Client: How does a binder grip a surface where acidic side chains, which are costly to pull out of water, lie among greasy ones? That is the problem posed by this site on an acyl carrier protein from Streptomyces.

The target sequence is: MTTDTTPHSRAYDLLASVLSNKFEVPSEAIVPTATFEQLDLDSLAVVELFVVLTEELGIEVQDGEADPDLTLAGVADLIAEAVKP

My starting nanobody is: QLQLVESGGGLVQAGGSMRLSCAASGFSDINMMGWHRQAPGKQRELVAKIVRLLARYDDSVKGRFTISRDNTKNTVYLQMNSLKVEDTAVYYCAAGESPMGRSFDYWGQGTQVTVSS

Predicted complex (target, then binder):
Amino acid sequence: MTTDTTPHSRAYDLLASVLSNKFEVPSEAIVPTATFEQLDLDSLAVVELFVVLTEELGIEVQDGEADPDLTLAGVADLIAEAVKP
Amino acid sequence: QLQLVESGGGLVQAGGSMRLSCAASGFSDINMMGWHRQAPGKQRELVAKIVRLLARYDDSVKGRFTISRDNTKNTVYLQMNSLKVEDTAVYYCAAGESPMGRSFDYWGQGTQVTVSS
């Protein structure tokens, strides 16, 4: 866990924690450049991941498919931007 | 030329529904779109925004309003259900471009929504 409190780093830390704890993704695979495909997460798992994250953050997931090329850093950016007032 | 064009506003009775649309043209990549509103004598406030597939709502509209986006048309929608008189305002469409869409840089002209009791 980092001491950085920027919205991006908070979103990334939450994302990493959920991947590790709820989806049992190995911690060594959780790096900013990883994609969901590289983590072997199918589309259902990705939807479930976003549901968990959005409940924690008070945002909602709309219908649609996640861009398969999004990295974990990119996802953290989207989350950080969505939670800004 | 960059444009945001709202449509769908008007008069509706309390408890009713209304759907606003906003078409964006001339943009190369829109990261964020959203709706703000301004009631008479009040500051403009965020109603809902969508960043790719992630949406955030003002607490006063959660459960009643739904923002959605059609990325193939760069069009954002606001479905407003269970409308209340206090939802009366001019509603503005807004957009910010990727990847640094930290603010809404582009604004539409606004559409009036009036909710009568």
């Amino acid at each position: 866990m980092t001491t950085d409190t920027t919205p991006h780093s908070r979103a990334y830390d939450l994302l990493a924690s959920v991947l590790s704890n709820k989806f049992e993704v190995p911690s060594e695979a959780i790096v900013p450049t990883a994609t969901f495909e590289q983590l072997d997460l199918d589309s259902l798992a990705v939807v479930e991941l976003f549901v968990v994250l959005t409940e924690e953050l008070g945002i909602e997931v709309q219908d649609g498919e996640a861009d398969p090329d999004l990295t974990l850093a990119g996802v953290a950016d989207l989350i950080a931007e969505a939670v800004k007032p | 030329q960059l444009q945001l064009v709202e449509s769908g506003g008007g008069l509706v009775q309390a408890g009713g529904s209304m759907r606003l649309s906003c078409a964006a043209s001339g943009f190369s990549d829109i990261n964020m779109m959203g709706w703000h509103r301004q009631a008479p004598g009040k500051q403009r406030e965020l109603v809902a925004k969508i960043v790719r597939l992630l949406a955030r709502y003002d607490d006063s509209v959660k459960g009643r309003f739904t923002i959605s986006r059609d990325n193939t048309k760069n069009t954002v929608y606001l479905q407003m259900n269970s409308l209340k008189v206090e939802d009366t305002a001019v509603y503005y469409c807004a957009a910010g471009e990727s990847p640094m869409g930290r603010s809404f840089d582009y604004w539409g002209q606004g559409t009036q929504v009036t909710v009568s009791s």

Consultant: The site combines helix and loop, and the starting nanobody meets it mostly through CDR2. Binder Leu54 lies against target Ile59, Leu78, Ile79 and Ala82, while its neighbours Leu53 and Ala55 pair their backbones with target Gln62 and Glu60. Numbering runs sequentially along each chain, without an antibody scheme. Every structure and binding verdict here is computed, not measured.

Client: I need a binder at least as good as the starting one. Does R56N clear that bar?

Consultant: Yes, it is predicted to surpass it. In CDR2, Arg56 rests on target Ala82, Val83 and Pro85 and hydrogen bonds to the backbone of Val83 and Lys84. Asn56 instead touches target Ile59 and bonds to the backbone of Ala82. A short amide probably suits this helix end, where backbone carbonyls tend to lack partners. R56N is carried forward.

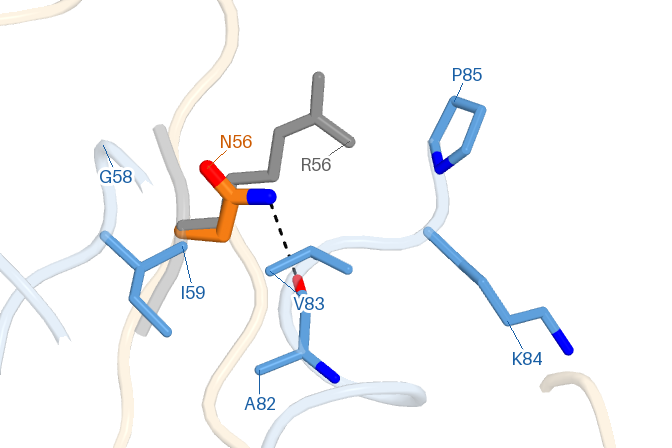
R56N, with the old side chain in gray, the new one in orange, and target residues including Ile59, Ala82, Val83 and Lys84 in blue. Each close-up shows one of several predicted models, with close polar atoms joined by dashes; the text counts only contacts that most of the models share.

Client: N56M: keep or toss?

Consultant: Toss; predicted binding is far worse than for the best design so far. The variant cannot be placed reliably on the target. Methionine is greasy but has no side-chain donor for the bond to target Ala82, which may be the trouble.

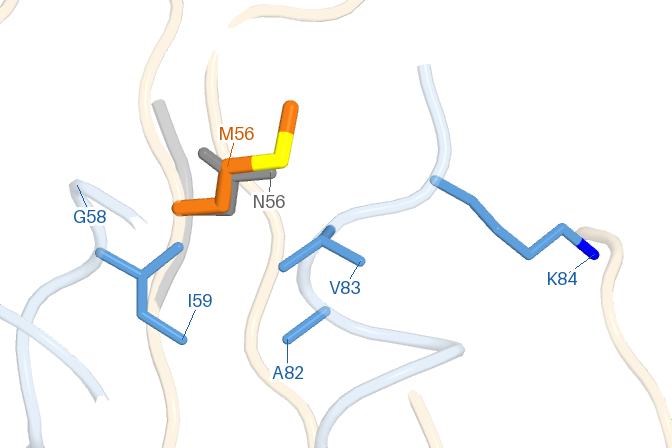
N56M beside target Ile59, Ala82 and Val83.

Client: Should I prioritize Y57Q when choosing which binders to make?

Consultant: No, expected binding falls sharply. Tyr57 in CDR2 lies against target Glu60, and with glutamine no dependable complex emerges. The broad ring may cover the glutamate's carbon stem in a way a flexible amide cannot.

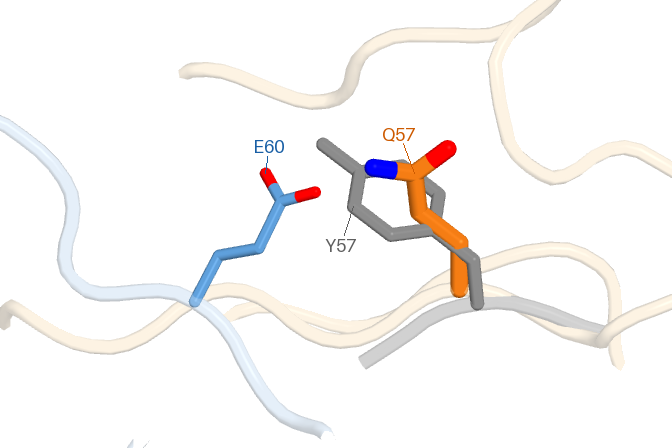
Y57Q laid onto the earlier design's pose, beside target Glu60.

Client: Does N56G at least match the best design so far?

Consultant: No, it is predicted to fall far short, and its docking is uncertain. Glycine removes the side chain that meets target Ile59 and Ala82. It may also loosen CDR2, making the bound shape costlier to adopt.

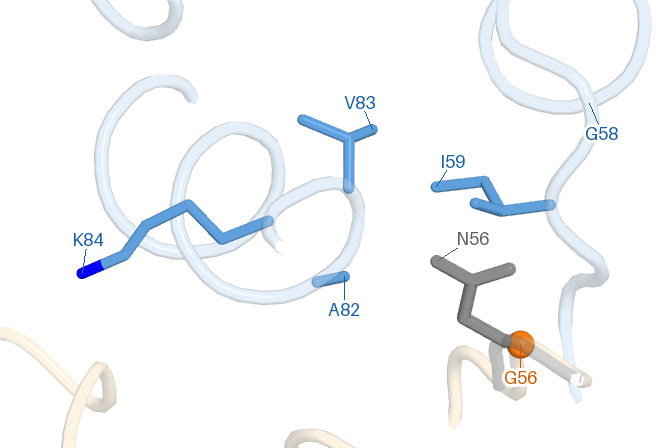
N56G laid onto the earlier design's pose, near target Ile59 and Ala82.

Client: Is M32R one to keep or toss?

Consultant: Toss; modelled binding worsens greatly. Met32 in CDR1 leans on target Glu81. Arginine offers an opposite charge, yet the variant finds no convincing bound arrangement. A salt bridge needs suitable geometry to repay the loss of surrounding water, and this position may not supply it.

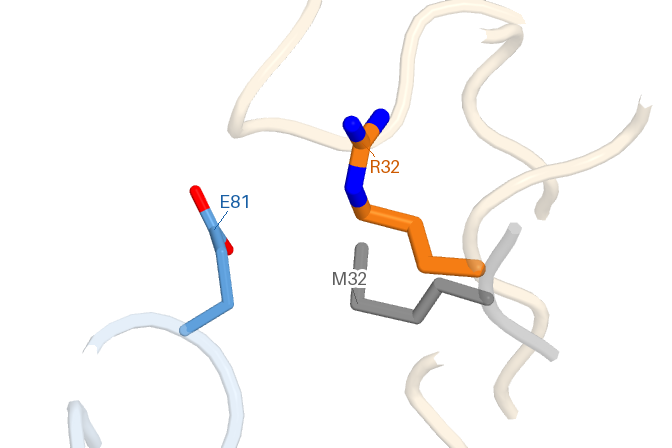
M32R beside target Glu81.

Client: Does L53Y deserve priority?

Consultant: No, predicted binding drops steeply. Binder Leu53 touches target Val61 and shares a backbone hydrogen bond with Gln62. The tyrosine variant has no trustworthy placement, so I can only infer that the ring is too bulky to let those backbones meet.

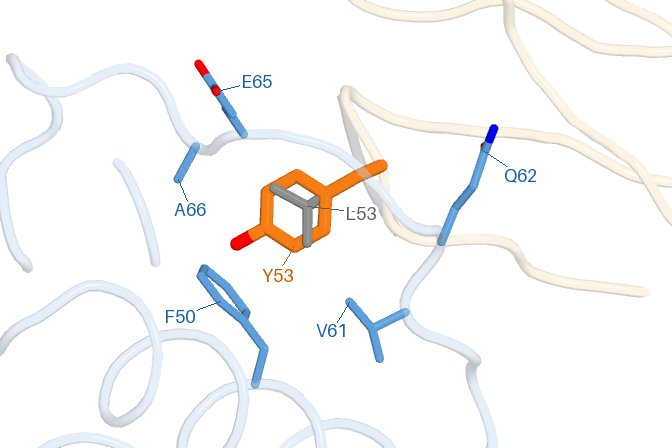
L53Y laid onto the earlier design's pose, near target Phe50, Val61 and Gln62.

Client: Is L54N at least as good as the best design so far?

Consultant: No, it is computed to be far worse. In the best design so far, Leu54 nestles among target Phe50, Ile59, Leu78, Ile79 and Ala82. With asparagine, the binding mode is unresolved. The two side chains are of similar size, so burying a polar amide among hydrocarbons is the likely penalty.

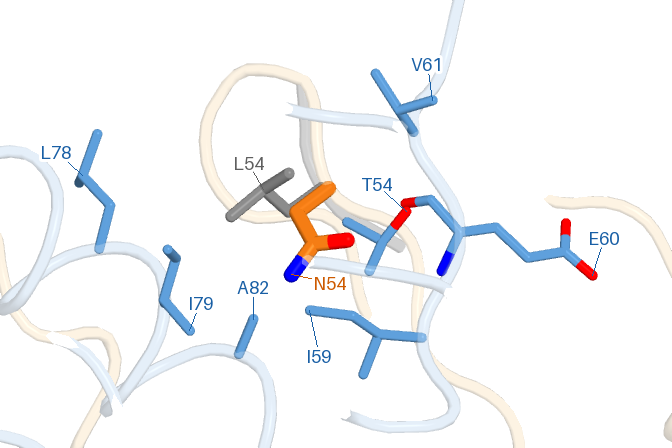
L54N laid onto the earlier design's pose, among target Ile59, Leu78, Ile79 and Ala82.

Client: N56V: keep or toss, binding-wise?

Consultant: Toss; expected binding is much poorer, with no well-defined complex. Valine is compact like asparagine, but its side chain cannot hydrogen bond to target Ala82. Small size alone appears insufficient here.

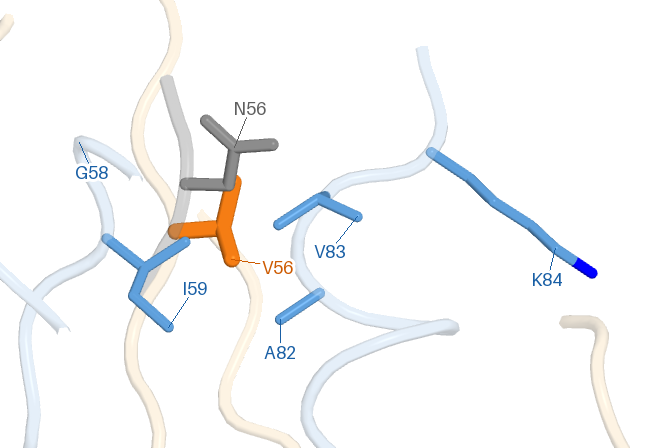
N56V near target Gly58, Ile59 and Ala82.

Client: Should V51Y go high on my list?

Consultant: No, modelled binding falls a long way. Val51 in CDR2 sits against the target helix at Leu78, Glu81 and Ala82. How the tyrosine variant would sit is unclear, but a large ring could plausibly hold the loop away from that helix.

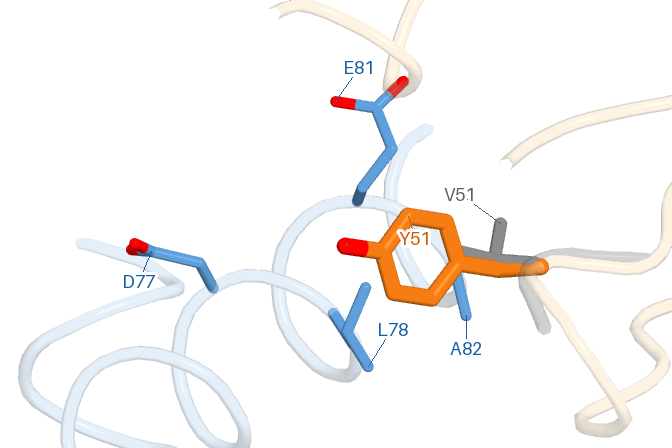
V51Y laid onto the earlier design's pose, against target Asp77, Leu78, Glu81 and Ala82.

Client: Does L54V clear the bar set by the best design so far?

Consultant: No, the prediction puts it far below, without a reliable fit. Valine keeps the greasy character but is shorter and branches closer to the backbone. It probably cannot fill the space leucine occupies between target Phe50, Ile59 and Ile79.

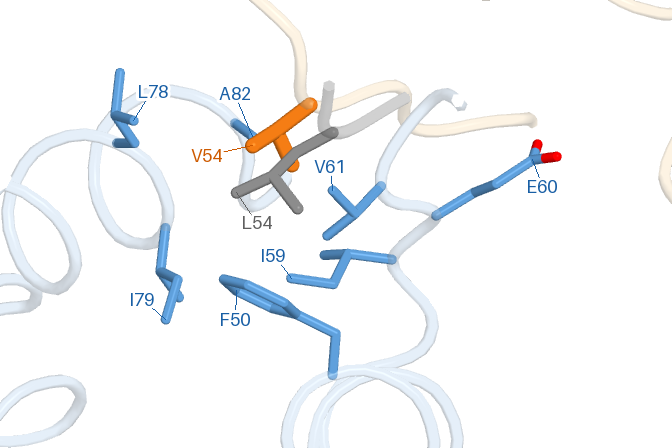
L54V among target Phe50, Ile59, Leu78 and Ile79.

Client: Would you keep or toss N56Y?

Consultant: Toss; computed binding is far weaker, and the complex is poorly determined. Tyrosine can donate a hydrogen bond, but its hydroxyl sits at the end of a long, rigid ring. It seems unlikely to reach the backbone of target Ala82 as asparagine does.

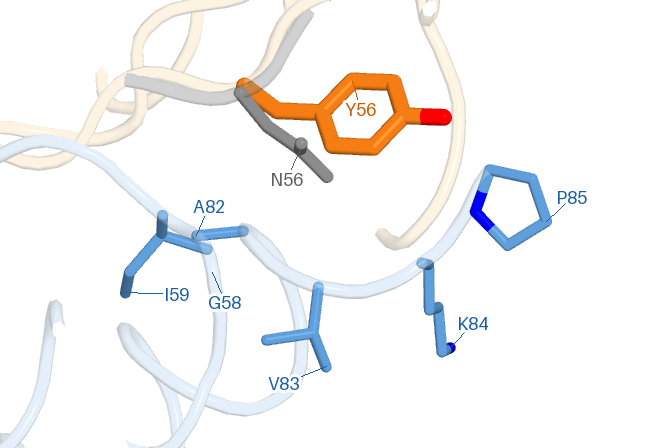
N56Y near target Ile59, Ala82, Lys84 and Pro85.

Client: Should I prioritize K49H?

Consultant: No, predicted binding declines heavily. Lys49 in CDR2 touches target Ala82 and hydrogen bonds to the backbone of Glu81 and Lys84. The histidine variant yields no credible docking. Being shorter and mostly neutral, histidine may lack both the reach and the charge that suit this helix end.

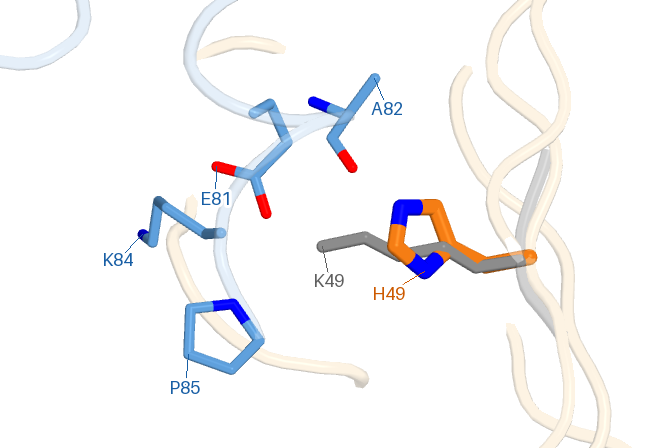
K49H laid onto the earlier design's pose, near target Glu81, Ala82 and Lys84.

Client: Does L54H hold its own against the best design so far?

Consultant: No, it is expected to bind far less well, and its position on the target is doubtful. A flat, polar ring is presumably a poor substitute for leucine in the target's greasy patch. Taken with asparagine and valine, it suggests that both shape and nonpolar character matter.

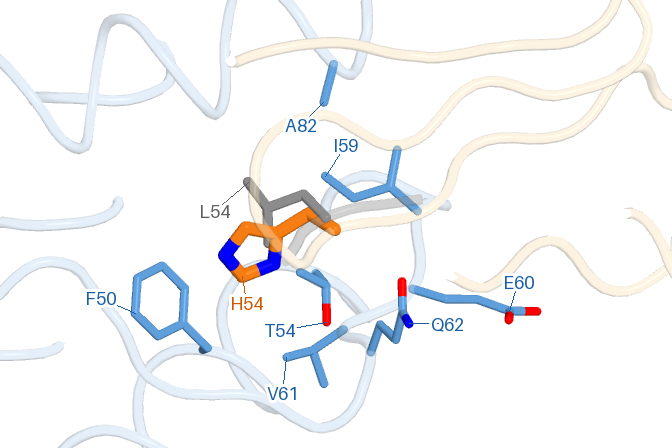
L54H laid onto the earlier design's pose, near target Phe50, Ile59, Val61 and Ala82.

Client: L53I: keep or toss?

Consultant: Keep; predicted binding improves. Like leucine, Ile53 touches target Val61 and pairs its backbone with Gln62, but it also meets target Phe50 and Gly64. Moving the branch point seems to fit the same volume more snugly, and such branching often favors an extended backbone. L53I is carried forward with R56N.

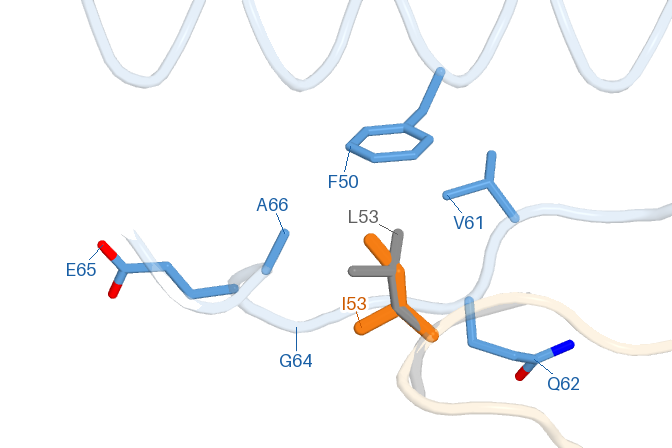
L53I beside target Phe50, Val61, Gln62 and Gly64.

Client: Is R102Y worth prioritizing?

Consultant: Yes, modelled binding rises greatly. Arg102 in CDR3 only grazes target Glu81, whereas Tyr102 lies across Asp77, Leu78 and Glu81. Elsewhere, binder Lys49 gains a salt bridge with target Glu81. The ring probably covers the helix more effectively and may help position that glutamate for the lysine. R102Y joins the best design so far.

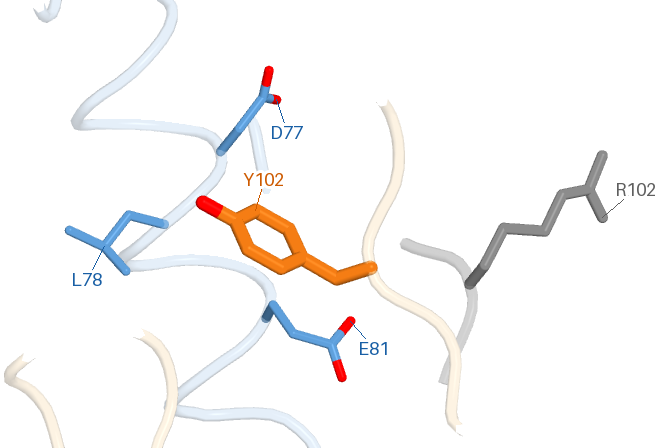
R102Y, with the old binder laid onto the new pose, beside target Asp77, Leu78 and Glu81.

Client: On this background, does M32R at least match the best design so far?

Consultant: No, it is predicted to fall far short. Where Met32 rests against target Glu81, Arg32 hardly reaches it. Binder Asn31 gains a hydrogen bond to that glutamate, and binder Tyr102 gains contact with target Lys84. However, the Lys49 salt bridge disappears, binder Leu54 leaves target Ile59, and the backbone of framework Ile67 loses its hydrogen bond to target Gln62. Arginine appears to disturb the wider interface without forming a salt bridge itself.

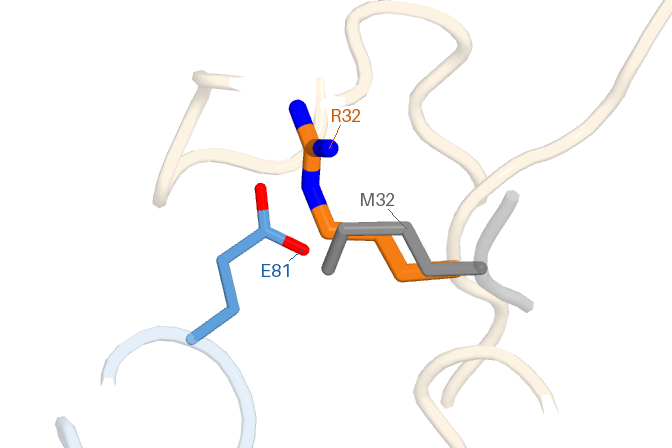
M32R and target Glu81 in close-up.

Client: Which design comes out best overall?

Consultant: The one carrying L53I/R56N/R102Y. It is predicted to bind far better than the start, and its interface is modelled with confidence.

Its sequence is: QLQLVESGGGLVQAGGSMRLSCAASGFSDINMMGWHRQAPGKQRELVAKIVRILANYDDSVKGRFTISRDNTKNTVYLQMNSLKVEDTAVYYCAAGESPMGYSFDYWGQGTQVTVSS

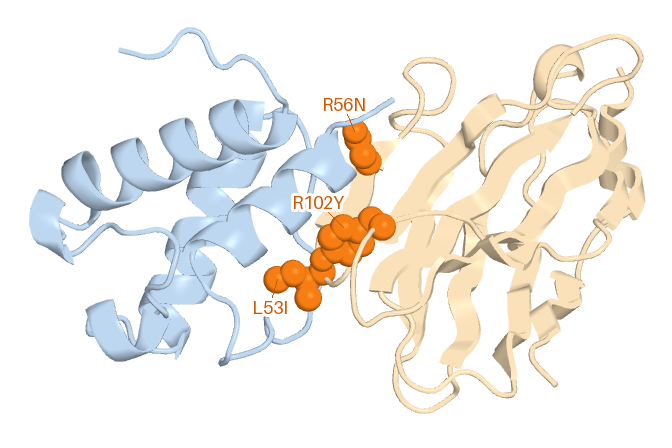
The whole final complex, with the target in pale blue, the binder in pale orange and the side chains of L53I/R56N/R102Y as orange spheres.

Client: So what does this target want from a binder?

Consultant: The predictions favor a closely fitted aliphatic core in CDR2. Binder Leu54 fills the patch formed by target Phe50, Ile59, Val61, Leu78, Ile79 and Ala82, supported by isoleucine at binder position 53 and a small valine at 51. Alongside, the backbones of binder Ile53 and Ala55 pair with target Gln62 and Glu60.

At the target's helix end, they favor well-placed hydrogen bond donors: the short amide of binder Asn56 and the long, charged arm of Lys49. Against the acidic side chains, they mostly favor neutral packing, with binder Tyr57 on Glu60, Met32 on Glu81, and Tyr102 across Asp77, Leu78 and Glu81.

They argue against tyrosine at binder positions 51 and 53, shorter or polar residues at 54, and side chains at 56 that cannot bond to the target backbone, as well as histidine at 49 and glutamine at 57. Nor do they reward arginine simply because the target is acidic: it fares worse than the neutral residue retained at 32, 56 and 102. Positive charge appears to earn its place where it reaches a definite partner, as Lys49 does.